# Side-chain replacements in a nanobody against a DUF3088 protein

The target was a DUF3088 domain-containing protein from Bacteroidota.

Target sequence: MMEKLFLLKPDFQDVNRDAETKYFCPPCALIEGVLSFYPKLRNELAITYVDFVRPRPAIIELIGEENQGCPVLVLEDGSFLNETDAIIQHLTENYKIGQAH

Starting nanobody, numbered sequentially like the target: QVQLVESGGGVVQTGDSLMLSCTVSGHTSSVRNTGWFRQTPRKQREFVAAILSKTGITIYGNSVKGRFTVSRDNAKNMVYLRMNSLKPEDTAVYFCAVVVRKGYNILKPKEYSYWGQGTQVTVSS

All structures were computed rather than measured, so every effect on binding is a prediction.

Trial 1. Ile106Asn/Leu107Thr altered the binder's CDR3, where Ile106 contacted target Ser79 and Leu81 and paired its backbone with target Phe80, while Leu107 contacted target Leu81 and Glu83. In predicted binding, the starting design had the advantage and remained the working design. The variant had no reliable pose. Polar side chains may have covered target Leu81 poorly, although neither replacement was tested alone.

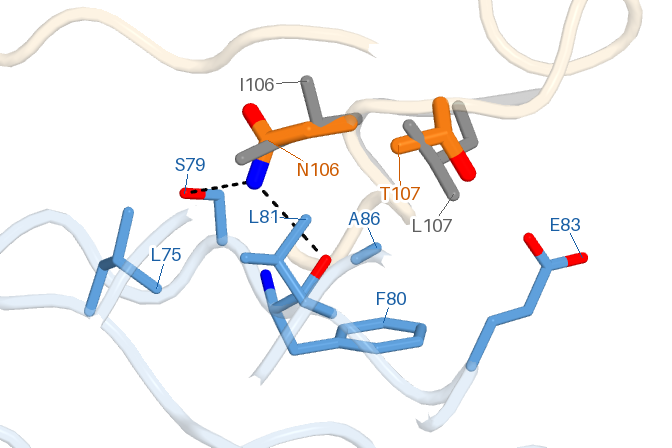
Ile106Asn/Leu107Thr near target Ser79, Phe80, Leu81 and Glu83, with old side chains in gray, new ones in orange and target residues in blue. In every panel, a dashed line is a polar contact in that particular model; the text follows the consensus of the predictions, so the two can differ.

Trial 2. Ser29Phe/Ser113Asp changed binder serines in CDR1 and CDR3, neither in steady contact with the target. Adding the pair was expected to make binding about the same, and it was not kept. The new residues also lacked steady contacts, which probably explained the tie.

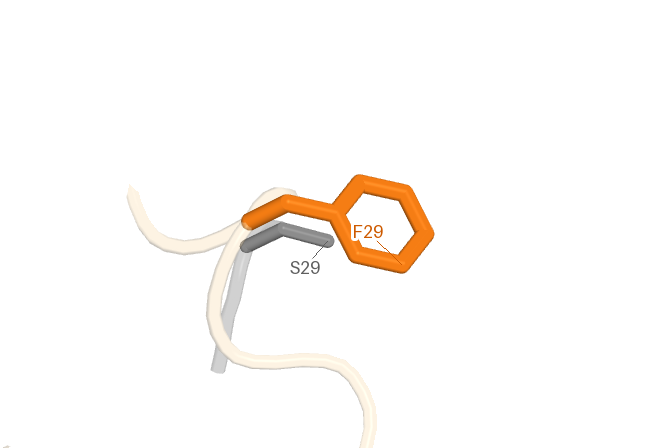
Ser29Phe, with no target residue close enough to draw.

Trial 3. Leu107Arg placed a positive charge where the binder's leucine had rested against target Leu81 and Glu83. According to the prediction, it made the binder far worse at holding the target, and it was discarded. No dependable pose emerged. Despite the nearby glutamate, the long, charged side chain apparently could not substitute for leucine in this design.

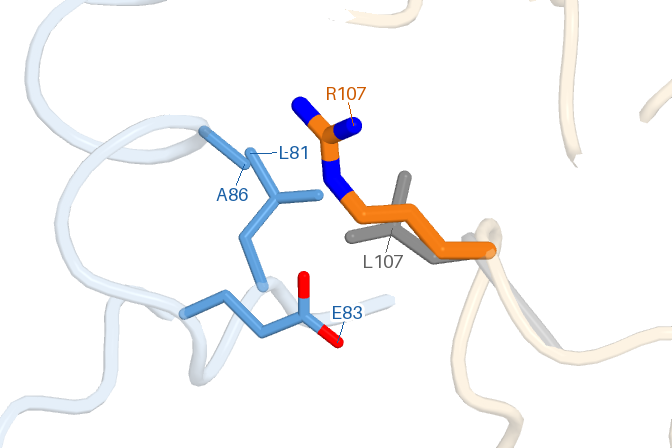
Leu107Arg laid onto the earlier design's pose, beside target Leu81, Glu83 and Ala86.

Trial 4. Ile59Met/Leu107Ile replaced the binder's CDR2 Ile59, which only grazed target Leu81, and Leu107, which contacted target Leu81 and Glu83. The predicted advantage went to the variant, which became the working design. Met59 packed against target Leu81 and the helix residues Gln89 and His90, while Ile107 retained only the Glu83 contact. Methionine's longer, flexible chain plausibly bridged the target's strand and helix, though the replacements were not separated here.

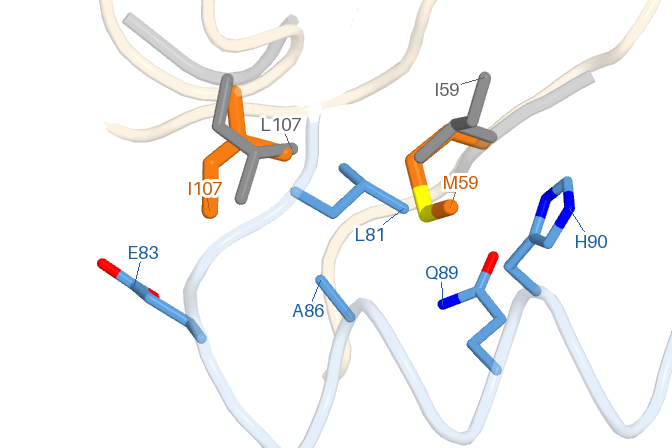
Ile59Met/Leu107Ile with target Leu81, Glu83, Ala86, Gln89 and His90.

Trial 5. Tyr104Trp enlarged a binder CDR3 residue that hydrogen-bonded to target Asp77, contacted Ser79 and paired its backbone with Phe80. The replacement was expected to make binding much weaker and was not kept. The variant could not be placed with confidence. The loop, as it then stood, may have been unable to accommodate the larger ring.

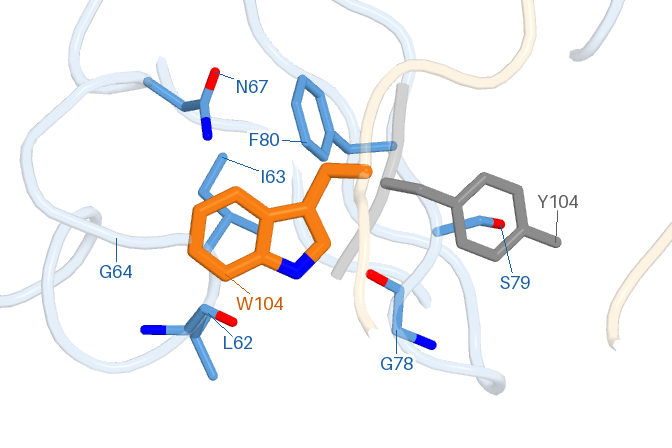
Tyr104Trp laid onto the earlier design's pose, near target Leu62, Ile63, Gly78, Ser79 and Phe80.

Trial 6. Gly103Ala/Pro109Ala changed two binder CDR3 residues: Gly103 lightly touched target Gly78 and Phe80, and Pro109 had no steady contact. The prediction made this variant far better at holding the target, and it became the working design. Ala103 packed against target Ile63, Ala109 made no steady contact, and binder Asn62 lost its hydrogen bond to target Asp85. The added methyl group offered a hydrophobic contact, but either replacement could also have helped by changing the loop's preferred shape.

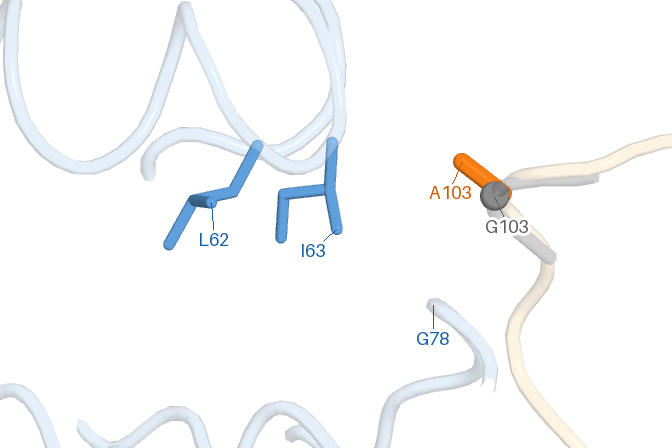
Gly103Ala with target Leu62, Ile63 and Gly78.

Trial 7. Leu52Val/Lys102Gln altered two lightly engaged binder residues: CDR2 Leu52 brushed target Leu75, Asp77 and Ser79, and CDR3 Lys102 brushed Asp77, Gly78 and Ser79. The working design had a large predicted advantage and was retained. The variant lacked a reliable pose. Such faint contacts did not readily explain the loss, though removing a positive charge near target Asp77 may have contributed.

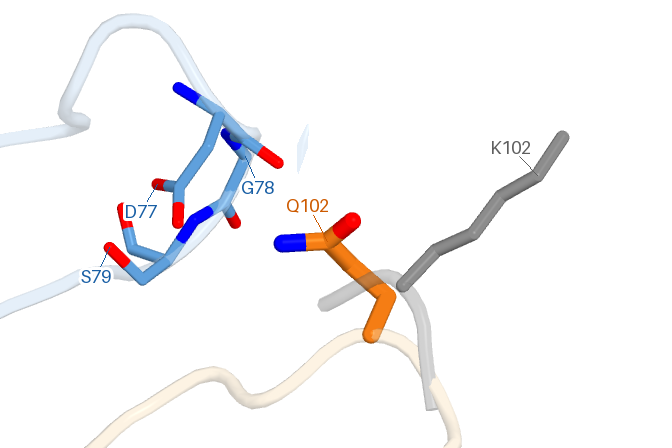
Lys102Gln laid onto the earlier design's pose, beside target Asp77, Gly78 and Ser79.

Trial 8. Asn105Leu replaced a binder CDR3 residue that lay against target Phe80 and hydrogen-bonded to Asn82. It was expected to make binding much weaker and was dropped. No convincing pose was found. Leucine is similar in size but cannot form side-chain hydrogen bonds, suggesting that the polar amide mattered.

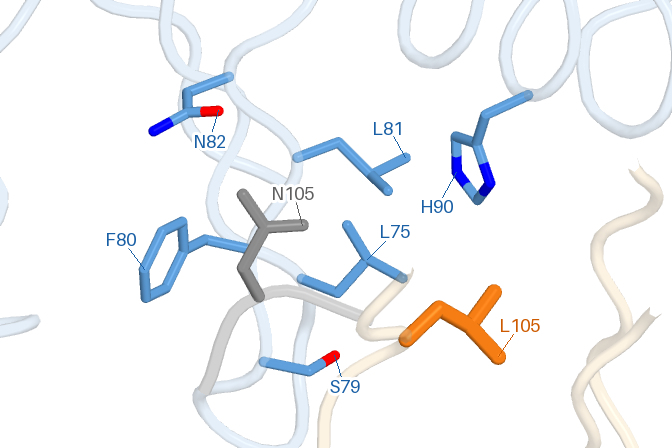
Asn105Leu laid onto the earlier design's pose, near target Phe80, Leu81 and Asn82.

Trial 9. Met59Phe/Ile107Ser changed the binder's contacts with target Leu81, Gln89 and His90 (Met59) and with Glu83 (Ile107). According to the prediction, the pair left the binder far worse at holding the target, and it was rejected. The pose became uncertain. A rigid ring may have fitted poorly where methionine could bend, or serine may have offered too little packing surface.

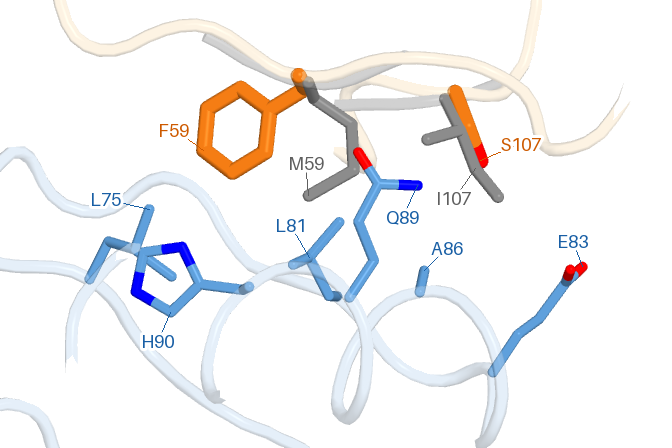
Met59Phe/Ile107Ser laid onto the earlier design's pose, with target Leu81, Glu83, Gln89 and His90.

Trial 10. Met59Asp introduced an acid at the binder position facing target Leu81, Gln89 and His90. Predicted binding strongly favored the working design, which was retained. The variant had no dependable pose. Aspartate was probably too short to replace methionine's packing, and its charge would be costly to bury against leucine.

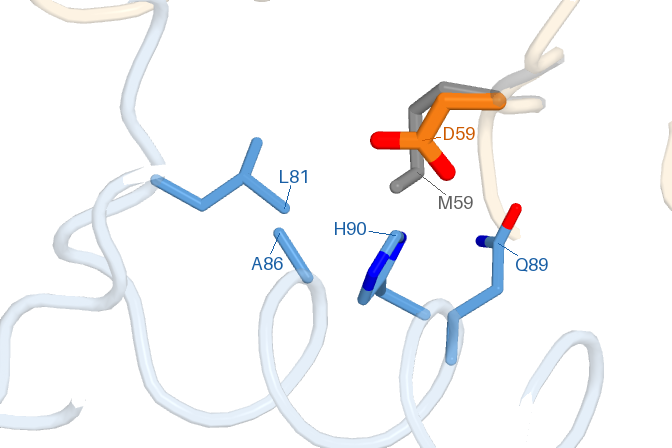
Met59Asp laid onto the earlier design's pose, with target Leu81, Ala86, Gln89 and His90.

Trial 11. Ile57Asn/Tyr104Lys replaced the binder's CDR2 Ile57, which contacted target Leu75 and His90, and Tyr104, which engaged target Asp77, Ser79 and the Phe80 backbone. The pair was expected to make binding much weaker and was not kept. The variant could not be positioned reliably. Losing either the hydrophobic contact or the aromatic ring could have been responsible.

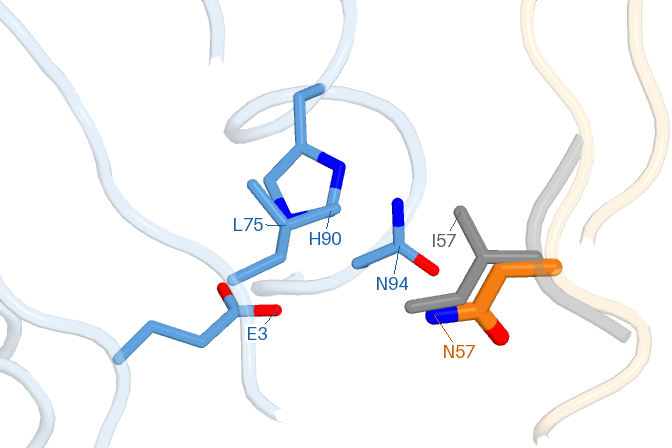
Ile57Asn laid onto the earlier design's pose, near target Leu75, His90 and Asn94.

Trial 12. Arg32Asn/Met59Ile changed the binder's CDR1 Arg32, hydrogen-bonded to the backbone of target Asp77, and Met59, packed against target Leu81, Gln89 and His90. The prediction rated the variant far worse at holding the target, and it was discarded. Asn32 only grazed Asp77, Ile59 only grazed Leu81, His90 and Glu93, and binder Ile57 lost its packing on target Leu75 and His90. New contacts from binder Tyr60 to target Glu93 and from binder Ile107 to target Ala86 did not compensate. Both shorter side chains probably lacked the necessary reach.

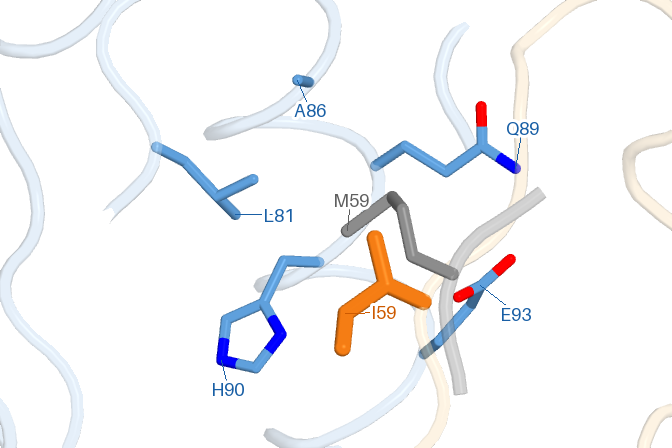
Met59Ile with target Leu81, Gln89, His90 and Glu93.

Trial 13. Tyr104Trp was applied to the binder now carrying Ala103 and Ala109, in which Tyr104 still engaged target Asp77, Ser79 and the Phe80 backbone. The variant had the predicted advantage and became the working design. Trp104 gave up the hydrogen bond to Asp77 but packed along target Asp77, Gly78 and Ser79, with backbone hydrogen bonds to both Gly78 and Phe80. Binder Ile57 lost its contact with target Leu75. Only Gly103Ala/Pro109Ala distinguished this variant from that of trial 5, so one or both alanines presumably let the loop seat the larger ring.

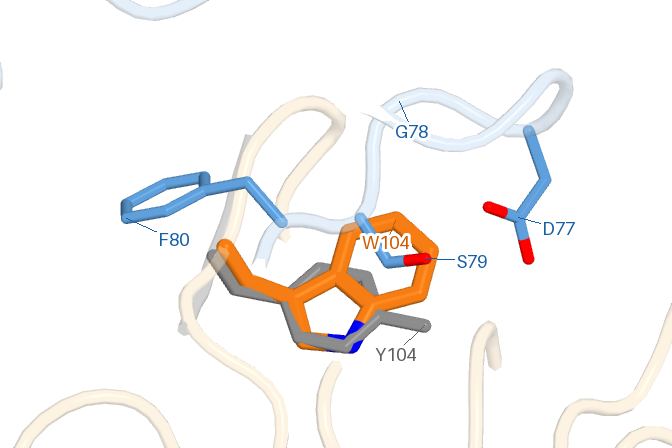
Tyr104Trp with target Asp77, Gly78, Ser79 and Phe80.

Trial 14. Ile106Pro/Ile107Arg replaced binder Ile106, which contacted target Ser79, Leu81 and the Phe80 backbone, and Ile107, which contacted target Glu83. Binding was expected to be about the same, and the working design stood. Pro106, lacking a backbone NH, kept only the Ser79 contact, whereas Arg107 packed against Leu81 and Ala86 and formed a salt bridge with Glu83. Binder Met59 lost its contact with target Gln89, and binder Trp104 its bond to target Gly78. Gains and losses may have cancelled. Set beside trial 3, this suggested that tolerance of Arg107 depended on the surrounding residues.

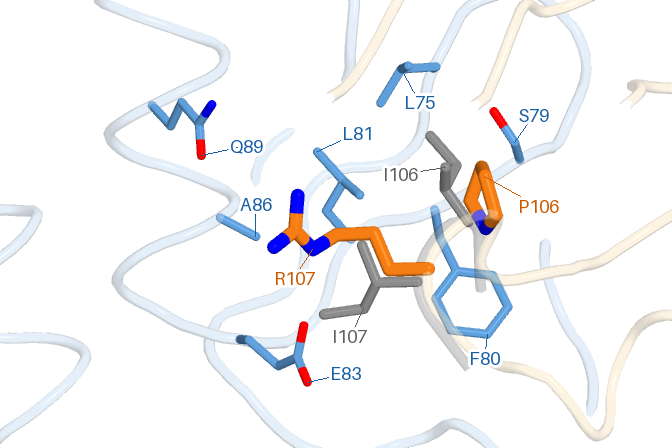
Ile106Pro/Ile107Arg with target Ser79, Phe80, Leu81, Glu83 and Ala86.

Trial 15. Ile57Val/Ala103Leu shortened the binder side chain on target His90 and lengthened the one on target Ile63. According to the prediction, the binder became far worse at holding the target, and the pair was rejected. Val57 merely brushed Leu75, His90 and Asn94, Leu103 packed against Ile63 and Gly78, and binder Lys65 lost a salt bridge to target Glu93. Valine may have been too short, or leucine bulky enough to shift the binder.

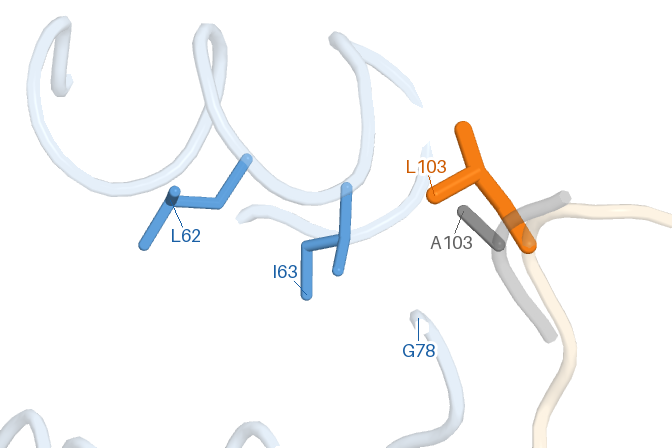
Ala103Leu with target Leu62, Ile63 and Gly78.

Trial 16. Glu111Asp/Ser113Asp altered two binder CDR3 residues without steady target contacts. The predicted advantage lay with the variant, which became the working design. Asp111 lightly touched target Phe80, and Asp113 made no steady contact. The contacts did not explain the gain, which may have arisen indirectly through loop shape.

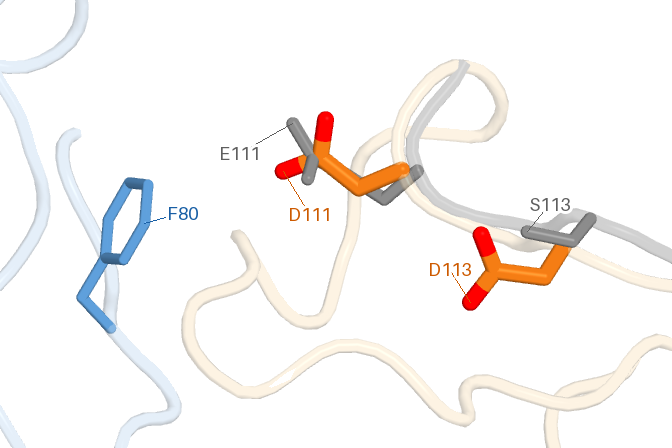
Glu111Asp/Ser113Asp with target Phe80.

Trial 17. Lys108Thr replaced the binder CDR3 lysine that formed a salt bridge with target Glu83. It was expected to make binding much weaker and was not kept. No reliable pose remained. Threonine has neither lysine's charge nor its reach, so losing the salt bridge was the likely cause.

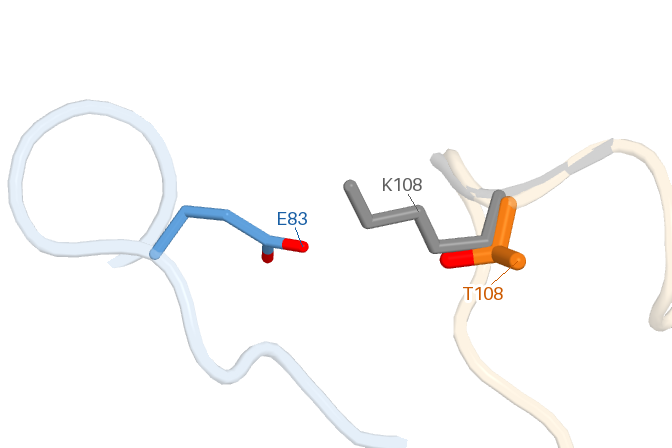
Lys108Thr laid onto the earlier design's pose, beside target Glu83.

The best design came from trial 16 and carried Ile59Met/Gly103Ala/Tyr104Trp/Leu107Ile/Pro109Ala/Glu111Asp/Ser113Asp. It had a confidently modeled interface and was predicted to bind far better than the starting nanobody.

Final sequence: QVQLVESGGGVVQTGDSLMLSCTVSGHTSSVRNTGWFRQTPRKQREFVAAILSKTGITMYGNSVKGRFTVSRDNAKNMVYLRMNSLKPEDTAVYFCAVVVRKAWNIIKAKDYDYWGQGTQVTVSS

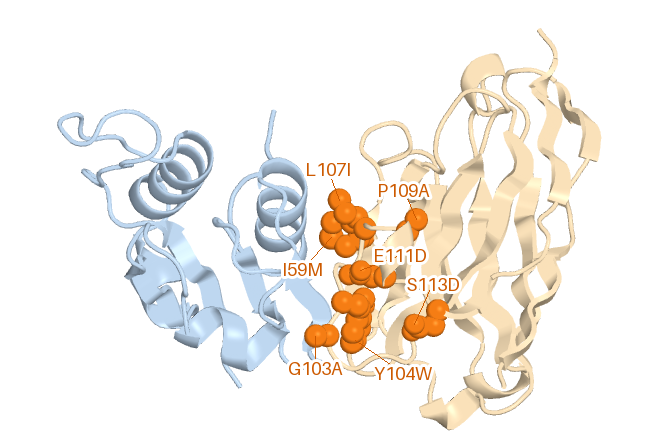
The final complex, with the target in pale blue, the binder in pale orange and side chains that differ from the start as orange spheres.

Overall, the predictions favored a CDR3 that paired with the target strand at Gly78 and Phe80 through the backbones of binder Trp104 and Ile106. Tryptophan was preferred at binder position 104 only once Ala103, a small side chain against target Ile63, and Ala109 were present. Beyond the strand, target Glu83 was best served by the binder's polar Asn105, hydrophobic Ile107 and positive Lys108. In the final model, Asn105 hydrogen-bonded to Glu83 rather than Asn82.

On the target's helix, the predictions favored flexible, hydrophobic binder Met59 spanning target Leu81, Ala86, Gln89 and His90, with binder Ile57 against His90. The binder's framework added hydrogen bonds from Tyr60 to target Gln89 and from Asn62 to target Asp85, and a salt bridge from Lys65 to target Glu93; these residues were never varied.

The clearest replacements to avoid in the binder were aspartate at 59, leucine at 105 and threonine at 108. Shortening Arg32 or Ile57 and enlarging Ala103 were also disfavored, but only in paired replacements. Preferences at 104 and 107 varied with the rest of the binder, so a predicted loss in one design did not rule out the same residue in another.